Designing a minibinder for a glucose porter IIA component

The target is the IIA component of a PTS family glucose porter from Actinomycetota, or possibly one domain of it.

Target sequence: MSLTVRAPAAGRVVALDDVPDPVFSGRLIGPGLAIDPNRTGREGSDTAALAPITGTLSKIHPHAYVIVSPEGRAVLVHLGVDTVELDGRGFTVRVAAGDRIRAGDPVISWSPARIEAGGRSPFVPVIALDAKEEALTLPPAGTILAAGDAACTWA

Starting binder, 88 residues: MSYFEFLRELGEEGVDYAEENGYDIESKEDMKEFAKEFGKILAERLAEFGDPVFEEITPEMSENEERLEFIIPQIFILSYVRRKLRAR

This is the structural model for those sequences.
């Protein structure tokens, strides 16, 4: 059955090819899209990164999480690029591994503006782990999404 | 030792491993094979790290190639190895 993957952040769709990390742009871990998130608000203001699908929170780190649908499809959300280097600084985890999560639920509070101010890309890859590329219907790059909007469909 | 310092040290082991085994970092197929084979070492090292903040990782996971269990630290390892070897 088709799975709707929802935007974990408000922003502009960016092709994976434009993410500045070849693990994402080379599709080593799967196809998907990225979001260039809004920076509205002051530096230091946080926003919530949302669950892209309904399911179980399988893995959670301050900068990235994986949710697995009841049918076993996994979506990875990664907040910024190289953000593991921050060792959790600037990220507040709001959920625990094993939690049942609904699409649109807040998962992590963070600040894209603060990440960018620190010299790192704030891009948010959204990856359908191990999916076939042809199984995804992706929006055109440049599409503007509100947080929680349908971002892509995984057949 | 902090989690990132642990990962960086493991990334250096990954660089050595990739060189010793001749993986072509520009080949998607080679990098997937590297991820699978070095992932066994990664799983063992994560299980031994013992930081209670992490999900429970067992040594048995290194034997079954359960990518999902360590995908997030694996992203760092793959990025680190590719970046370091390209710089040479």
């Amino acid at each position: 059955m088709s799975l709707t993957v929802r935007a974990p952040a408000a922003g502009r769709v960016v092709a994976l090819d434009d993410v500045p990390d070849p693990v994402f742009s080379g599709r080593l871990i799967g196809p998907g899209l990225a979001i260039d998130p809004n920076r509205t608000g002051r530096e230091g203001s946080d926003t919530a990164a949302l669950a892209p699908i309904t399911g179980t929170l399988s893995k959670i780190h301050p900068h990235a999480y994986v949710i697995v649908s009841p049918e076993g499809r996994a979506v990875l959300v990664h907040l910024g690029v190289d953000t593991v280097e921050l060792d959790g600084r600037g990220f507040t985890v709001r959920v625990a591994a094993g939690d049942r999560i609904r699409a649109g639920d807040p998962v992590i509070s963070w600040s894209p503006a603060r990440i960018e101010a620190g010299g790192r890309s704030p891009f948010v890859p959204v990856i359908a782990l191990d999916a076939k590329e042809e199984a995804l219907t992706l929006p055109p790059a440049g599409t503007i999404l509100a947080a929680g909007d349908a971002a892509c469909t995984w057949a | 030792m902090s989690y990132f310092e642990f990962l960086r040290e493991l990334g250096e082991e990954g660089v050595d491993y990739a060189e010793e085994n001749g993986y072509d970092i520009e080949s998607k197929e080679d990098m997937k094979e590297f991820a699978k084979e070095f992932g066994k070492i990664l799983a063992e090292r994560l299980a031994e790290f013992g930081d209670p903040v992490f999900e429970e990782i067992t040594p048995e996971m290194s034997e079954n190639e359960e990518r999902l269990e360590f995908i997030i630290p694996q992203i760092f390892i793959l990025s680190y190895v590719r970046r370091k070897l390209r710089a040479r």

All structures and binding effects here are computed estimates, which only experiments could confirm.

What happens when the binder's Leu78, in its third helix, is mutated to Gln? The mutation is predicted to destabilize the complex greatly. Leu78 only grazes the target's Val23, yet with Gln the model finds no reliable placement for the binder. So light a contact does not explain so large an effect, and the starting sequence remains the working design.

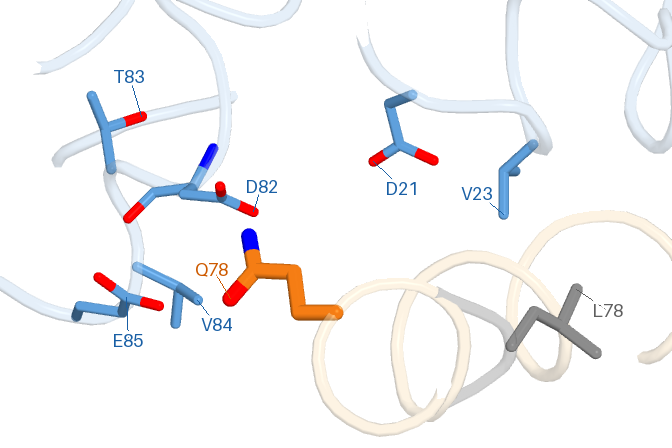
Leu78 to Gln, overlaid on the earlier pose, with the old side chain gray, the new one orange, and target residues including Asp21, Val23 and Val84 blue. Dashes in these pictures mark polar contacts in a single prediction; only those that persist from model to model count as bonds in the text.

How does Leu78 to Gln fare together with Val53 to Asn, in a binder loop? This pair is much less likely to bind, by the model. Val53 has no steady partner, whereas the backbone of Asn53 hydrogen-bonds to the target's Lys59, and Gln78 rests against the target's Val23. However, the binder shifts, losing the hydrogen bonds from Ser2 and Phe4 to the target's Asp87 and the contact of Met31 with the target's Leu28. Neither mutation is kept.

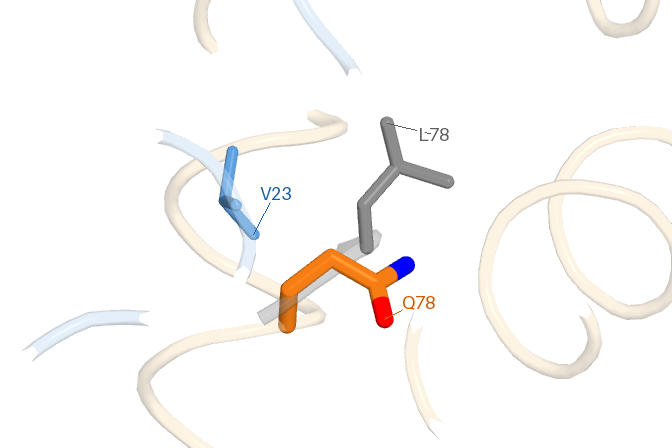
Leu78 to Gln beside the target's Val23.

What does Phe70 to Leu do in the binder's third helix? It is predicted to stabilize the complex. Neither side chain has a lasting contact with the target, so the interface offers no direct explanation. Perhaps the smaller Leu fits better within the binder's own fold. Leu70 joins the working design, against which the next step is judged.

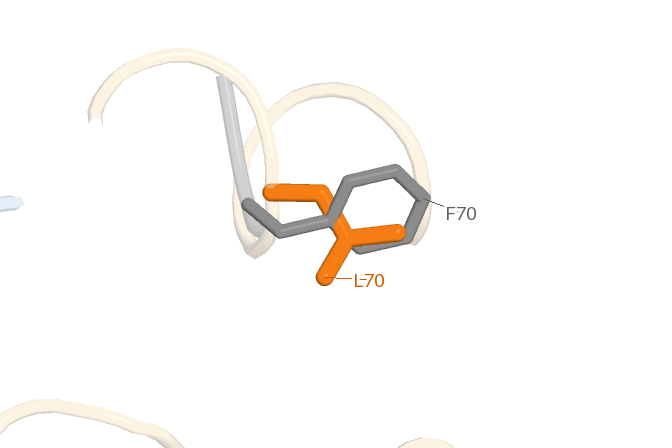
Phe70 to Leu, with no target residue near enough to be drawn.

What if the binder takes Phe4 to Met in its first helix and Ile75 to Met in its third? The step is expected to hurt. Met4 still lies against the target's Val84 and Glu85, but the hydrogen bonds from binder positions 2 and 4 to the target's Asp87 disappear. Met75 keeps the target's Val23, Phe24 and Ile29 while trading His78 for Leu76. Flexible Met may fill this hydrophobic patch less snugly than branched Ile, though either mutation could be responsible. Both are dropped.

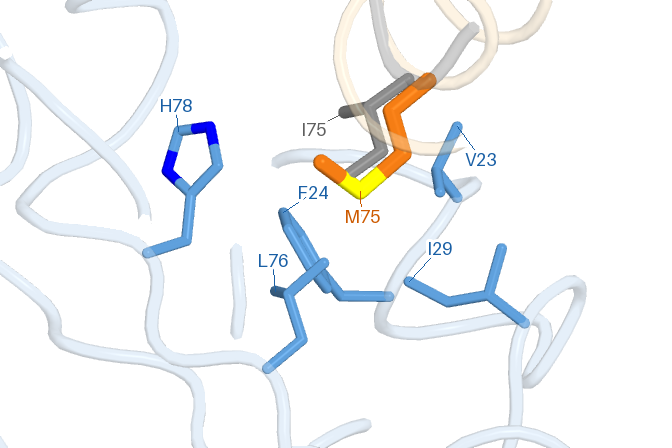
Ile75 to Met among the target's Val23, Phe24, Ile29, Leu76 and His78.

How does the binder respond to Tyr3 to Ile in the first helix, along with Arg67 to Pro in the third? Together they are predicted to destabilize the complex severely. The ring of Tyr3 lies against the target's His61 and Val84, while Ile3 merely brushes Asp87. Pro67 gives up the salt bridge that Arg67 makes with the target's Asp130. Proline also lacks the backbone hydrogen that helps hold a helix together, which may add to the cost. The working design stays as it is.

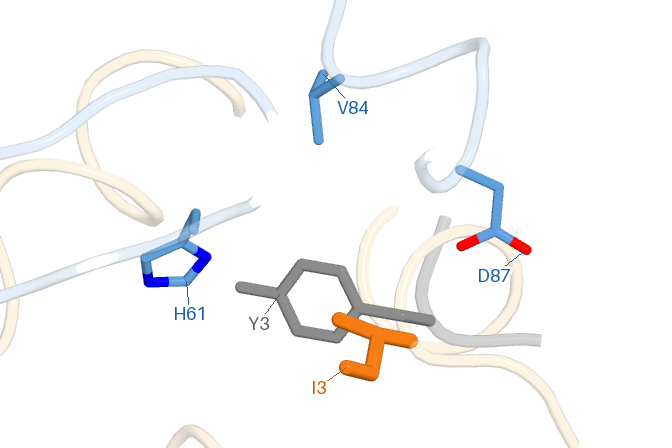
Tyr3 to Ile with the target's His61, Val84 and Asp87.

What comes of combining Phe76 to Lys with Leu78 to Gln, both in the binder's third helix? By the model, this variant is far less likely to bind. In the working design, Phe76 meets the target's Val84 and Leu78 meets its Leu28, but the variant cannot be positioned with any confidence. Replacing two hydrophobic side chains with a charged and a polar one plausibly undermines this stretch of helix, and the pair is set aside.

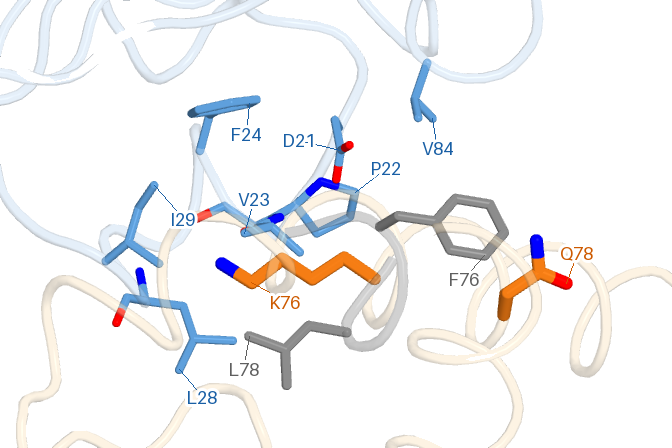
Phe76 to Lys and Leu78 to Gln, overlaid on the earlier pose, near target residues including Val23, Leu28 and Val84.

And Leu78 to Gln alone, now that the binder carries Leu70? It is again expected to hurt, though less sharply than in the starting sequence. Where Leu78 sits against the target's Leu28, Gln only skims Val23 and Leu28. The binder's Glu69 and Ile72 also lose their packing with the target's Lys59 and Leu76, respectively. A polar amide seems a poor match for these nonpolar neighbours, so Leu78 stays.

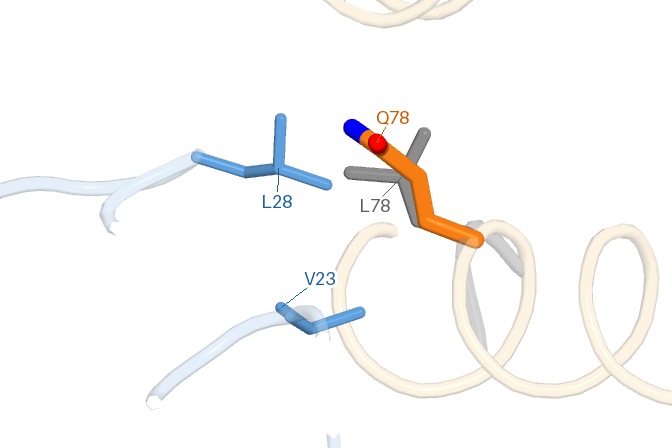
Leu78 to Gln next to the target's Val23 and Leu28.

What is the effect of Tyr3 to Val, by itself, in the binder's first helix? It is predicted to destabilize the complex. Val3 no longer reaches the target's His61 and Val84 and makes only a glancing contact with Asp87. The backbone of the binder's Val53 also loses a hydrogen bond to the target's Lys59, present in the working design. As with Ile, a short branched side chain appears unable to span the distance that the ring covers, and Tyr3 is retained.

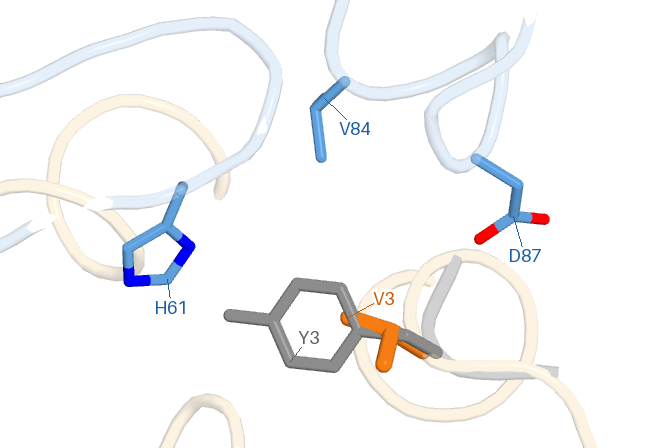
Tyr3 to Val with the target's His61, Val84 and Asp87.

What follows from Ser2 to Asn, near the binder's amino terminus, plus Ile75 to Thr in the third helix? The model rates this variant less likely to bind. Asn2 hardly reaches the target's Asp87, and the hydrogen bonds to it from binder positions 2 and 4 are lost. Thr75 keeps the target's Phe24 but lets go of Val23, Ile29 and His78. Thr is probably too small and polar for that patch, although the two effects cannot be separated. Neither mutation goes forward.

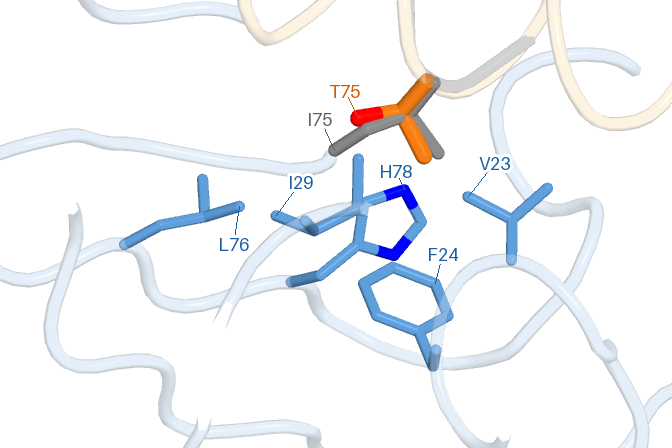
Ile75 to Thr among the target's Val23, Phe24, Ile29, Leu76 and His78.

How does Ile72 to Thr play out in the binder's third helix? It is expected to hurt. Ile72 nestles against the target's His61, Ala64 and Leu76. Thr72 stays on His61 and adds a hydrogen bond to it, but leaves the other two, while neighbouring contacts rearrange. The new bond apparently does not repay the lost hydrophobic contact, so the working design keeps Ile72.

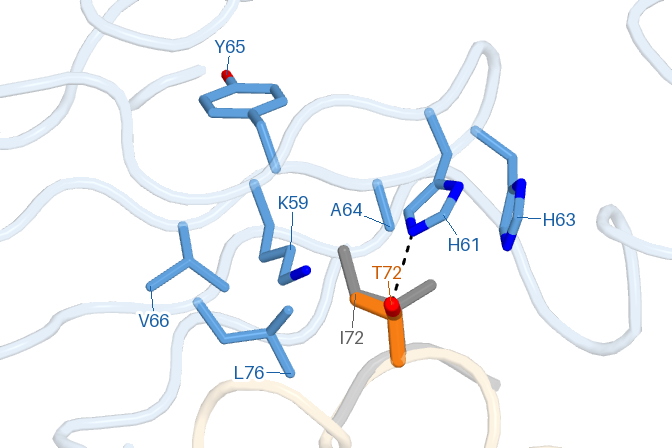
Ile72 to Thr with target residues including His61, Ala64 and Leu76.

What about Ile72 to Lys at the same binder position? This is predicted to destabilize the complex greatly. In place of the fit against the target's His61, Ala64 and Leu76, the model yields no trustworthy arrangement at all. Burying a charge in a largely nonpolar site is costly, and together with the Thr result this suggests that position 72 needs a hydrophobic side chain. Lys is not adopted.

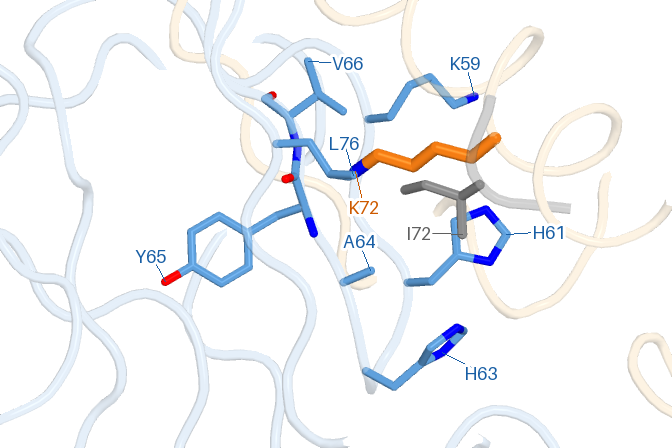
Ile72 to Lys, overlaid on the earlier pose, with target residues including Lys59, His61, Ala64 and Leu76.

What does Val53 to Leu bring to the binder's loop? Predicted binding is essentially unchanged. Both residues touch the target's His61 and hydrogen-bond through their backbone to its Lys59. Elsewhere, contact with the target's Leu76 passes from the binder's Ile72 to Ile75. The extra carbon seems to add nothing useful, and the working design is left alone.

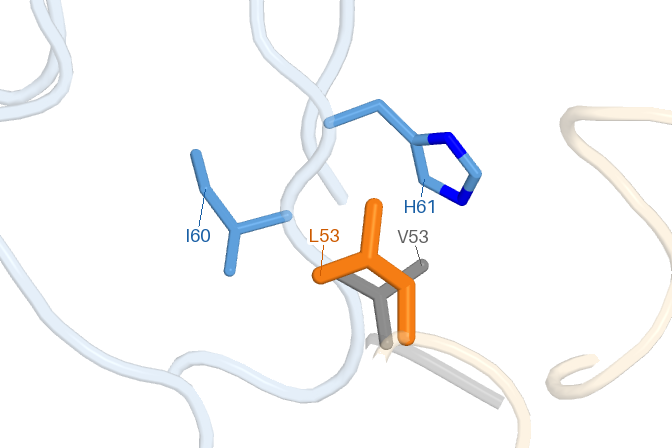
Val53 to Leu beside the target's Ile60 and His61.

Where do Phe4 to Leu in the first helix and Phe76 to Glu in the third leave the binder? It is less likely to bind, by the model. Leu4 touches the target's Val84, Glu85 and Asp87, but binder positions 2 and 4 no longer hydrogen-bond to Asp87. Glu76 keeps the contact with the target's Val84 and gains hydrogen bonds to its His63 and His78. Those gains may not cover the lost bonds or the cost of stripping water from a carboxylate. Both mutations are discarded.

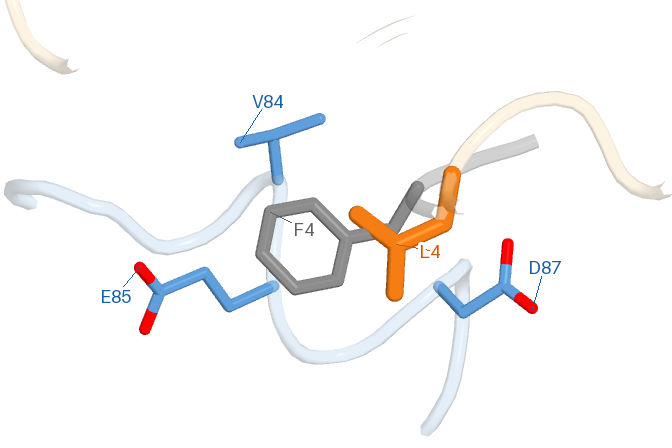
Phe4 to Leu with the target's Val84, Glu85 and Asp87.

What happens with Val53 to Asn in the binder's loop and Asn64 to Arg in its third helix? The step is predicted to stabilize the complex. Asn53 gives up Val's contact with the target's His61, but keeps the bond to Lys59 and adds one to the backbone of Ile60. Asn64 scarcely reaches the target's Asp130, whereas the longer, positive Arg64 forms a salt bridge with it and hydrogen-bonds to the backbone of the target's Gly72. Either mutation or both may supply the gain, and both enter the working design. The earlier poor result with Asn53 probably reflects its partner, Gln78.

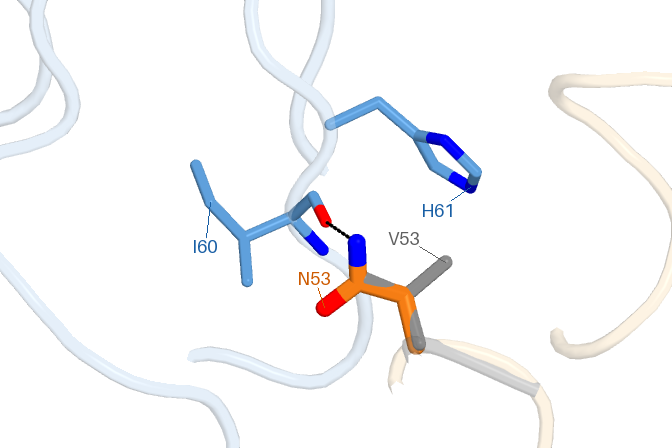
Val53 to Asn beside the target's Ile60 and His61.

How do Ile71 to Val and Ile75 to Asn, a turn apart in the binder's third helix, compare with this working design? They are expected to hurt badly. Val71 still touches the target's Ile29, but Asn75 retains only Phe24 of the target's Phe24, Ile29 and His78. The binder's Arg67 also loses a hydrogen bond to the backbone of that Ile29. The contacts point to a polar residue in a hydrophobic patch as the likelier cause, though Val71 is not tested alone. Both isoleucines stay.

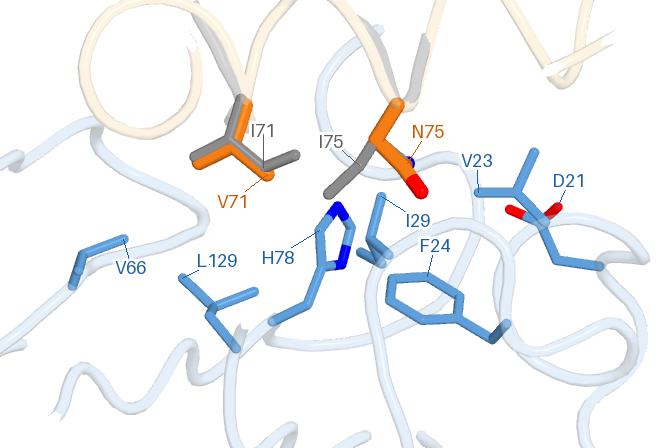
Ile71 to Val and Ile75 to Asn with target residues including Phe24, Ile29 and His78.

What results from Phe4 to Ser in the binder's first helix and Arg82 to Lys in its third? By the model, the variant is about as likely to bind as the working design. Ser4 loses the target's Val84, but keeps Glu85 and its own backbone bond to Asp87, and adds a side-chain bond to that aspartate. Lys82 leans on the target's Pro22 just as Arg does, while the binder's Tyr3 slips off the target's His61. The added bond may offset the lost packing, and neither mutation is carried forward.

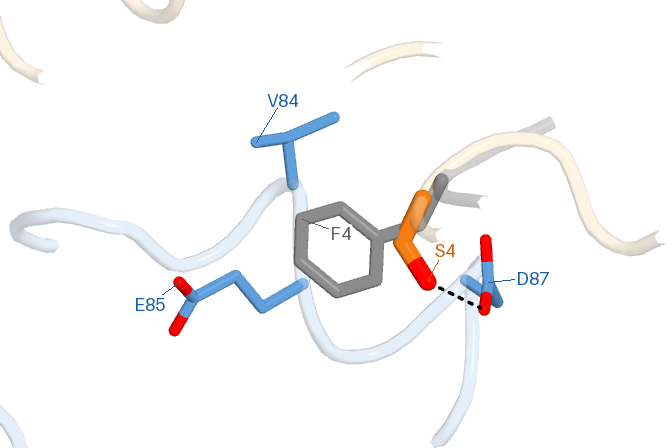
Phe4 to Ser with the target's Val84, Glu85 and Asp87.

The best design in the series carries Val53 to Asn, Asn64 to Arg and Phe70 to Leu. Its interface is modelled with confidence, and it is predicted to be far more likely to bind than the starting binder.

Final sequence: MSYFEFLRELGEEGVDYAEENGYDIESKEDMKEFAKEFGKILAERLAEFGDPNFEEITPEMSEREERLELIIPQIFILSYVRRKLRAR

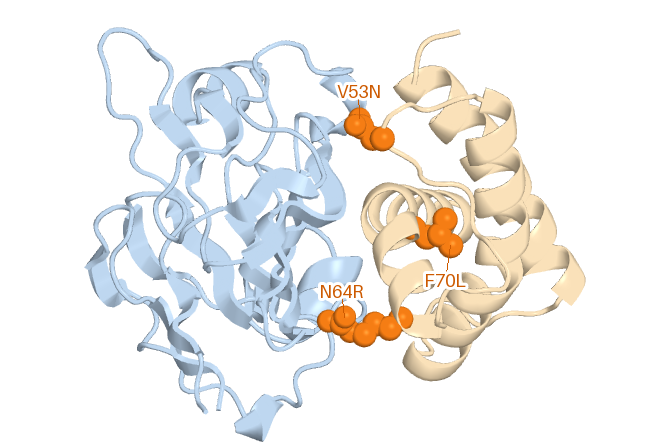
The whole final complex, with the target pale blue, the binder pale orange and the side chains that differ from the start as orange spheres.

The predictions favor a binder whose third helix lays hydrophobic side chains across the target. Ile72 fits against the target's His61, Ala64, Tyr65 and Leu76, Ile75 against its Phe24, Ile29 and His78, and Leu78 against its Val23 and Leu28, with the binder's Ile71 and Phe76 extending that surface. In the first helix, position 3 does better with the long reach of Tyr than with a short branched residue. Away from the interface, Leu is preferred to Phe at position 70.

Around this core, the predictions favor polar groups with specific partners. Asn53 bonds to the target's Lys59 and Ile60, Arg64 pairs with its Asp130, and binder positions 2 and 4 bond to its Asp87. Position 4 appears to accept Phe or Ser, both of which preserve those bonds. The binder's Glu69, Ser79 and Arg83 engage the target's Lys59, Asp21 and Asp82, respectively, though no step tests them.

The predictions argue against polar or charged residues at binder positions 72 and 78. On the evidence of paired mutations only, they also discourage them at 75 and 76, along with Pro at 67. A new hydrogen bond in the core is not expected to make up for the hydrophobic contact it displaces.